User: The target is a Rieske (2Fe-2S) protein from a Planctomycetota bacterium.

Its sequence is: MPLVRLCSIEEAPAPGKGAHFDVGDGPGIALFNVNGEFRAVEDNCPHMHAPLHDAICARGVITCLWHGWQFDLKTGVSLMSDRIRVKIYDVRLEGNAVFVDVPVSV

The starting minibinder is: MDRFEEMARRIDEILAPARRRGARAELVYADDDTASWVVRLPNGKIVYINALREDGKLDIFANTVDPDGNPSPAKNFGLDYERFAAYIDKAFQ

Predicted complex (target, then binder):
């Protein structure tokens, strides 16, 4: 259950914004600021692998810029189908830094 | 005649009047179970249209982003083409 440091709190996105962070060899993590709460998703839209870190973020929902697919940031579930999901990560604030919990996969 | 292809054809027909009113409507992705259009309106709004087939069920979804960047949540029209056409027409306002 490794915690991965993304940034300091000062480097974190402003409310209503997202940012990309490299994590391992995958597509990375998109970290969003939802009214002072951080939410983290895999930075990869499941449709056509569009980056999600620059998606429009409002009311806890992100809108992918390529084809307009939308995801609830709390659950990762698409607004079109509960079978369409983005991977979400638990966010933890420790000291002056933002961490995500990246579970080990089998 | 594939029902998903018929749905996509009906969506394109509904978009023809929008193009004549100055919209730039493009089909930007299609496979056997999904199709996506991006519609850029002269008022600066973007309408995203996503047709989905899931477990044999066909649905038309649409959502908008206004010129200020404010998104709407996706609405499910099912196969109600009249309601979908009205949504497109209203987006010009």
């Amino acid at each position: 259950m490794p915690l991965v440091r993304l940034c300091s709190i000062e480097e974190a996105p402003a409310p209503g914004k997202g940012a990309h962070f490299d994590v391992g060899d995958g597509p990375g993590i998109a970290l969003f600021n939802v009214n002072g709460e951080f939410r983290a998703v895999e930075d990869n839209c499941p449709h056509m692998h569009a980056p999600l870190h620059d998606a429009i973020c409002a009311r806890g929902v992100i809108t992918c810029l390529w084809h307009g697919w939308q995801f609830d940031l709390k659950t990762g579930v698409s607004l079109m189908s509960d079978r369409i999901r983005v991977k979400i990560y638990d966010v933890r604030l420790e000291g002056n830094a933002v961490f995500v919990d990246v579970p080990v996969s089998v | 005649m594939d029902r998903f292809e018929e749905m996509a054809r009906r969506i394109d027909e509904i978009l023809a009047p929008a193009r004549r009113r100055g919209a730039r409507a493009e089909l930007v992705y299609a496979d056997d179970d999904t199709a996506s259009w991006v519609v850029r309106l002269p008022n600066g709004k973007i309408v995203y249209i996503n047709a989905l087939r899931e477990d044999g069920k066909l649905d038309i979804f649409a959502n908008t982003v206004d010129p200020d960047g404010n998104p709407s949540p996706a609405k499910n029209f099912g196969l109600d083409y009249e309601r979908f056409a009205a949504y497109i027409d209203k987006a010009f306002q």

Where do they meet?

Advisor: The binder's strands and loops cover the target's stretch from Leu65 to Gln70, along with its His47, Met48, Ile56, Met80 and Arg83. All structures and outcomes here are computed predictions, and none is a measurement. Each step alters the parent sequence, meaning the best design so far.

User: Does S36L with V38I bring stronger binding than the start?

Advisor: No, predicted binding weakens sharply. In the binder's second strand, Ser36 rests against the target's His67, while Val38 grazes its Trp66. The variant cannot be placed reliably on the target. Extra bulk may crowd this loop, but neither change is tested alone.

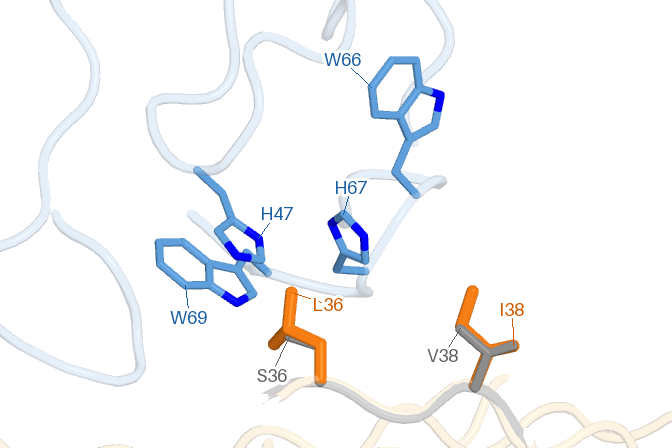
S36L and V38I overlaid on the parent pose near target Trp66 and His67, with old side chains gray, new ones orange and target residues blue. Each close-up shows one of several predicted models, with close polar atoms joined by dashes; the description keeps to bonds found in a majority of the models.

User: Would Y48K with V65I compromise the binder's hold?

Advisor: Yes, severely, the prediction suggests. Binder Tyr48 hydrogen-bonds to the backbone of target Leu65 and lies against His67 and Gly68, while binder Val65 meets target Ile56. No dependable pose emerges afterward. Lysine lacks tyrosine's flat ring, which could matter, though V65I may contribute.

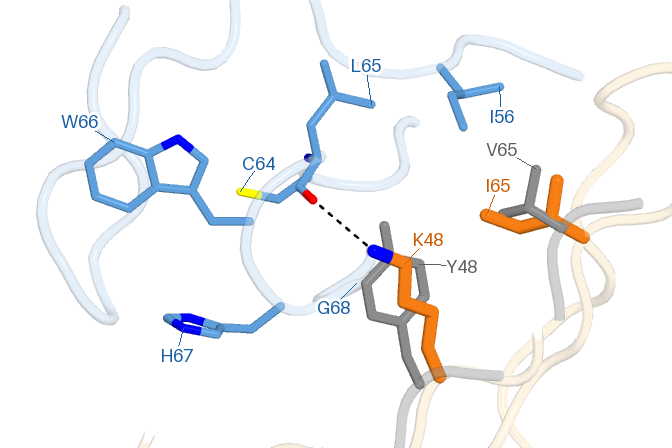
Y48K and V65I with target Ile56, Leu65, His67 and Gly68.

User: Would L52I make a stronger or weaker candidate?

Advisor: Much weaker, as modelled. Leu52, in the binder's third strand, only brushes target Met80 and Ser81, whereas isoleucine presses against Trp69 and Met80. The closer contact does not explain the loss.

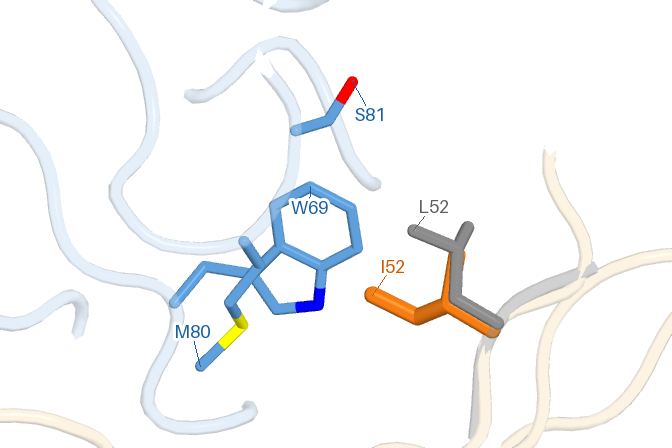
L52I beside target Trp69, Met80 and Ser81.

User: Does V38A strengthen binding?

Advisor: No, computed binding falls steeply. Binder Val38 just reaches target Trp66, and alanine keeps no lasting contact. So faint a touch hardly accounts for the drop. Valine suits strands better than alanine and may help support the binder's own sheet.

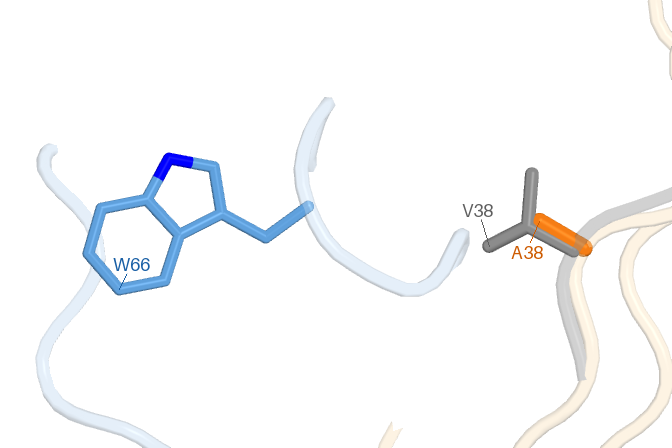
V38A near target Trp66.

User: Is Y48W likely to loosen the hold?

Advisor: Yes, a large loss is predicted. In the third strand, tryptophan lies against target Leu65, His67 and Gly68 but loses tyrosine's hydrogen bond to the Leu65 backbone. Binder Thr34 and Asn50 gain packing against target Trp69, yet binder Asn63 lets go of target Gly68 and Gln70, and binder Val65 leaves target Ile56. The larger ring may shift how the sheet sits.

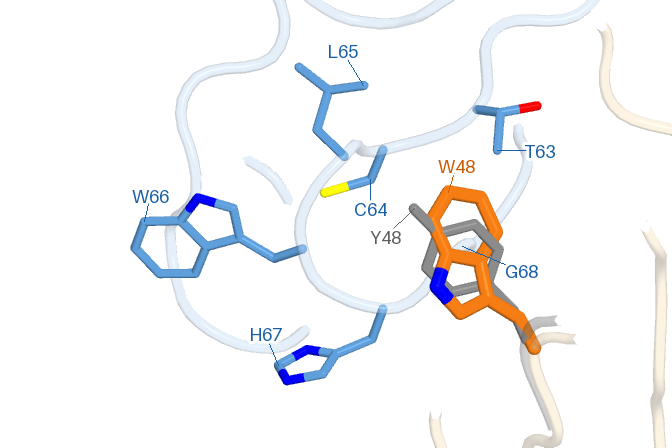
Y48W with target Leu65, His67 and Gly68.

User: Is the P73R variant a stronger or weaker prospect?

Advisor: Stronger, by prediction. Pro73, in a binder loop, skims target Gln70 and Leu79, while arginine settles against Leu79. Its long hydrocarbon stem plausibly suits that nonpolar side chain, and removing proline may also relax the loop. P73R joins the parent sequence.

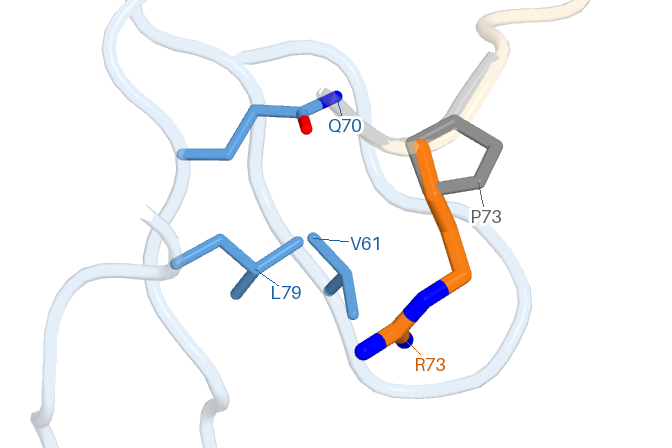
P73R near target Val61, Gln70 and Leu79.

User: Does A74Y improve on that new parent sequence?

Advisor: No, binding is expected to weaken greatly. Binder Ala74 hydrogen-bonds through its backbone to target Gln70. Tyrosine keeps that, bonds to the target backbone at Gly68 and Trp69, and leans on Trp69, Leu79 and Met80. Meanwhile binder Asn63 loses its bond to Gly68. The rigid ring may gain its contacts at the expense of neighbouring ones.

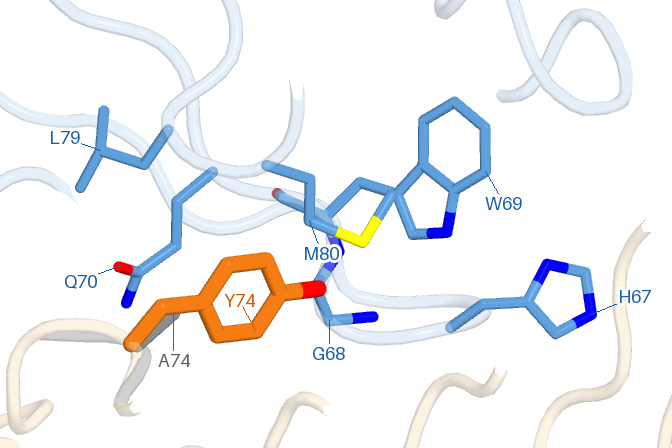
A74Y among target Gly68, Trp69, Gln70, Leu79 and Met80.

User: Would E54L with N63S undermine the hold?

Advisor: Yes, heavily, in the prediction. Binder Glu54 hydrogen-bonds to target Ser81, whereas leucine merely rests against Arg83. Binder Asn63, in the fourth strand, bonds to the backbone of target Gly68 and touches Gln70, and the shorter serine scarcely reaches either. Either lost bond could be responsible.

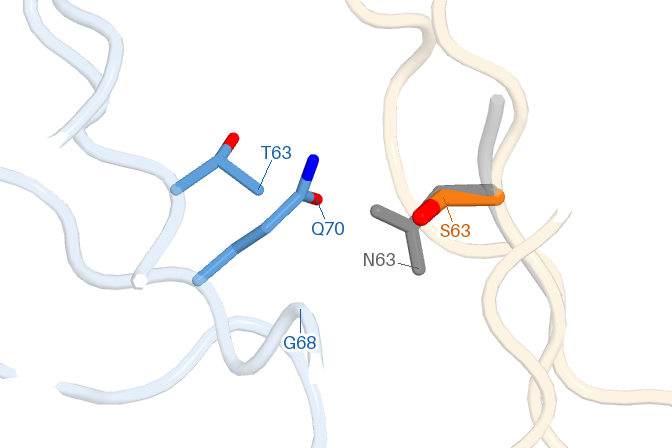
N63S beside target Thr63, Gly68 and Gln70.

User: Would Y48W, N50R and V65I together give a stronger or weaker candidate?

Advisor: A far weaker one is predicted, with no trustworthy bound arrangement. Binder Asn50 normally hydrogen-bonds to the target's His67 backbone and Trp69, and touches its Met80. Arginine may be too long for that spot. However, the contacts of binder Tyr48 and Val65 are also at stake, and Y48W is already damaging alone.

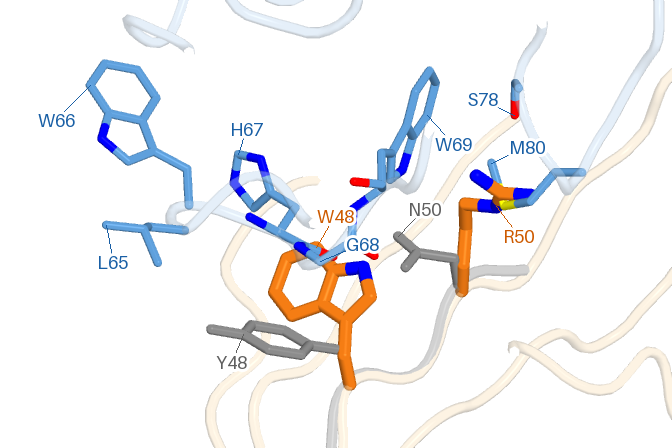
Y48W and N50R overlaid on the parent pose near target Leu65, His67, Trp69 and Met80.

User: Does L52M with E54Q produce tighter binding?

Advisor: No, modelled binding weakens. Methionine lies against target Trp69 and Met80, where leucine only grazes Met80 and Ser81. Glutamine keeps the bond to target Ser81 and adds one to the Met80 backbone. These contacts leave the decline unexplained, though losing a negative charge near target Arg83 might count.

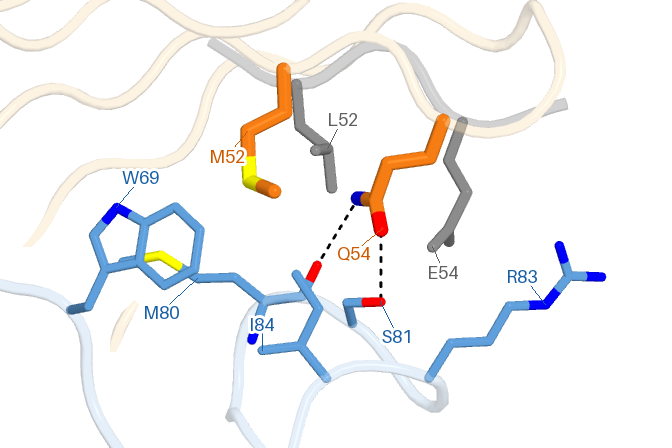
L52M and E54Q with target Trp69, Met80, Ser81 and Arg83.

User: Would V28I with Y29L compromise the grip?

Advisor: Unlikely; it is predicted to tighten. Val28, in the binder's first strand, touches target His67, and isoleucine reaches Met48 as well. Binder Tyr29 lies against target His47, Met48 and His67, contacts that leucine gives up. Elsewhere, binder Ala30 now meets target Met48, and binder Thr34 meets target Trp69. This edge may fit more snugly, though the credit cannot be divided. Both changes are carried forward.

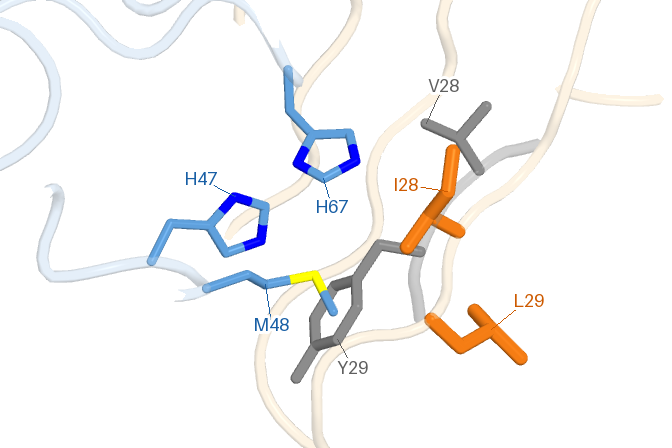
V28I and Y29L near target His47, Met48 and His67.

User: Is a variant with E6R, A74M and K90R stronger or weaker?

Advisor: Stronger, according to the prediction. Binder Met74 keeps the backbone bond to target Gln70 and adds packing against Leu79 and Met80, a greasy patch that should suit a flexible nonpolar chain. Binder Leu52 closes onto target Met80, while binder Asn63 slips off target Gln70. Positions 6 and 90, in the binder's helices, make no lasting target contact before or after. A74M is therefore a plausible contributor, but it is not isolated. All three enter the parent sequence.

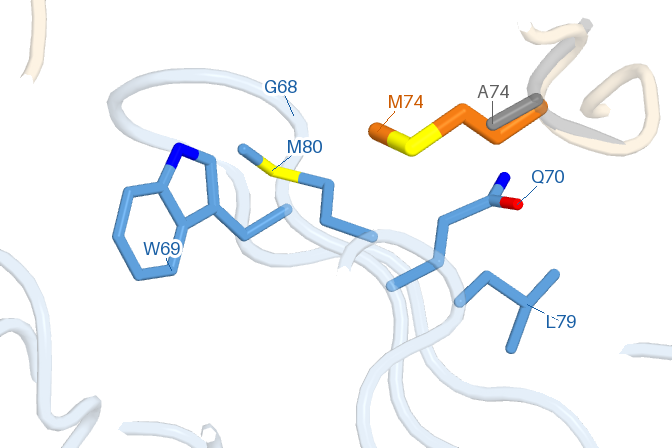
A74M beside target Gln70, Leu79 and Met80.

User: Does T34E bring stronger binding than this parent sequence?

Advisor: No, predicted binding declines. Thr34, in the binder's second strand, rests on target Trp69, whereas glutamate hydrogen-bonds to His47. Binder Leu29 also picks up target His47, but binder Ala30 loses target Met48. The new polar contact apparently fails to repay the lost packing.

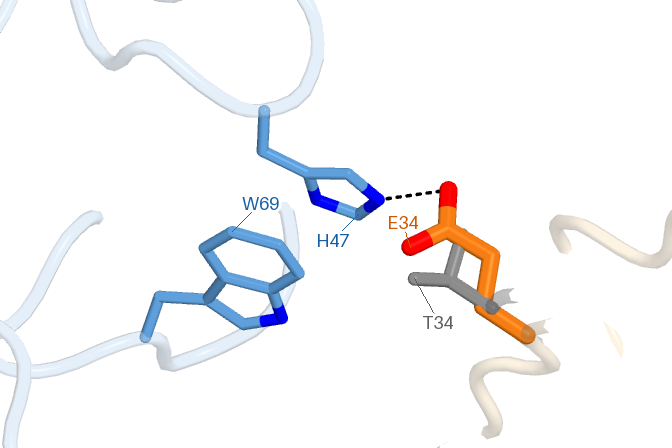
T34E with target His47 and Trp69.

User: Would I28Q, E54Q and M74Y together weaken the hold?

Advisor: Yes, a steep drop is expected. Binder Gln28 keeps target His67 but loses Met48. Binder Gln54 retains the bond to target Ser81 and touches Arg83. Binder Tyr74 adds a bond to the target's Gly68 backbone and packing against its Trp69 and Gln70. Meanwhile binder Ala30 leaves target Met48, and binder Thr34 and Asn50 stop packing against target Trp69. Tyrosine may again disturb its neighbours, but any of the changes could contribute.

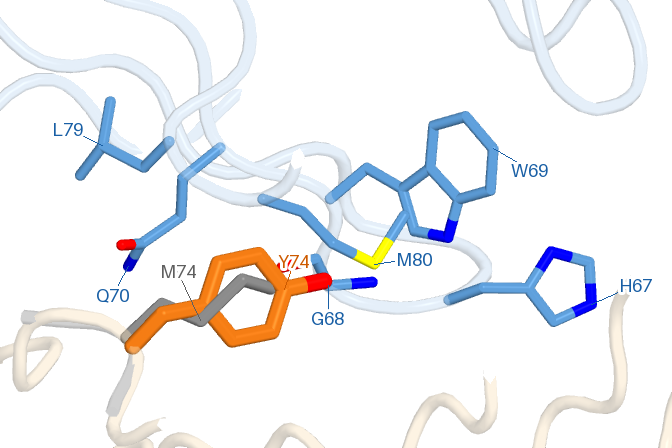
M74Y among target Gly68, Trp69, Gln70, Leu79 and Met80.

User: Would E54Y be a stronger or weaker candidate?

Advisor: Far weaker, as computed. Binder Glu54 bonds to target Ser81, and with tyrosine there the binder finds no reliable placement. This single change suggests that the site beside target Ser81 and Arg83 prefers an acidic side chain to a neutral ring.

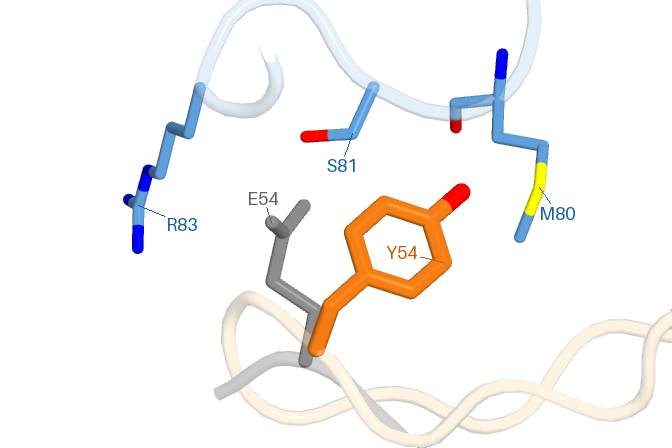
E54Y overlaid on the parent pose near target Met80, Ser81 and Arg83.

User: Does V38N lead to stronger binding?

Advisor: No, it is predicted to weaken binding. In the current parent sequence, Val38 lies against target His67, whereas asparagine bonds to the Trp66 backbone. Binder Leu29 gains target His47 and Met48, but binder Ala30 and Thr34 lose target Met48 and Trp69 respectively. Like alanine, asparagine may support this strand less well than valine.

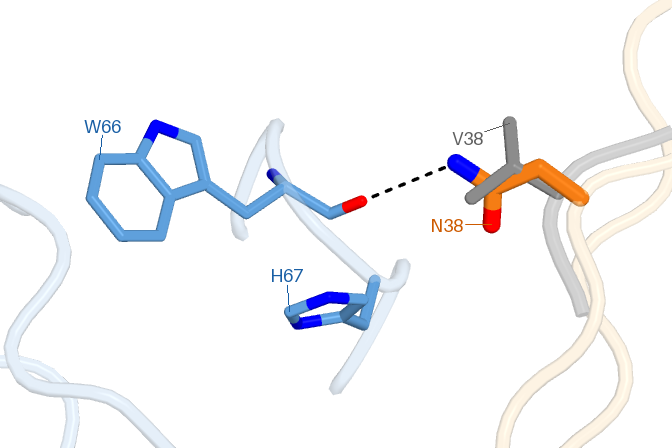
V38N beside target Trp66 and His67.

User: Would L52F with E54Y put the hold at risk?

Advisor: Yes, the modelled hold is much poorer. Phenylalanine touches target Met80 and Ile84, as binder Leu52 now does. Tyrosine trades the bond to target Ser81 for a hydrogen bond and packing with Arg83, and binder Asn50 no longer leans on target Trp69. E54Y is harmful alone, so the effect of L52F remains unclear.

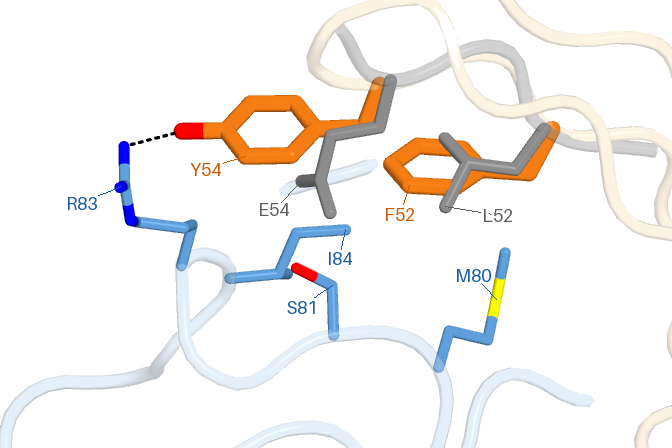
L52F and E54Y with target Met80, Ser81, Arg83 and Ile84.

User: Which design comes out best overall?

Advisor: The one carrying E6R, V28I, Y29L, P73R, A74M and K90R. It is predicted to bind far better than the start, and its interface is modelled with confidence.

Its sequence is: MDRFERMARRIDEILAPARRRGARAELILADDDTASWVVRLPNGKIVYINALREDGKLDIFANTVDPDGNPSRMKNFGLDYERFAAYIDRAFQ

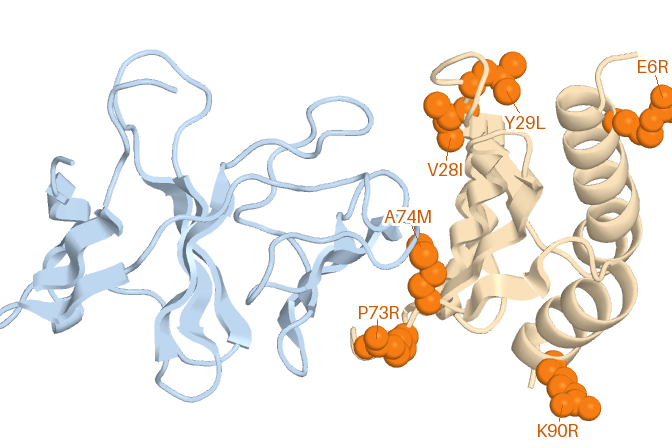
The whole final complex, with the target pale blue, the binder pale orange and side chains that differ from the start as orange spheres.

User: What does this target want from a binder?

Advisor: The predictions favor hydrogen bonds to the target's exposed backbone, from binder Tyr48, Asn50 and Asn63 to target Leu65, His67 and Gly68 respectively. The binder's loop backbone, in turn, bonds to target Arg59 and Gln70. Glutamate is favored at binder position 54, facing target Ser81, while neighbouring Asp55, never varied, forms a salt bridge with target Arg83.

Around that core, the predictions favor mostly nonpolar packing. Binder Ile28, paired with Leu29, covers target Met48 and His67, and binder Thr34 meets target Trp69. Compact Ser36 and Val38 on the binder sit against target His67, and binder Leu52 fits target Met80 and Ile84. The binder's long, flexible Arg73 and Met74 reach target Leu79.

They disfavor tryptophan at binder position 48, tyrosine at 54 or 74, isoleucine at 52, glutamate at 34, and alanine or asparagine at 38. Several of these make new contacts and still lower predicted binding, so an added contact is best judged by what it displaces.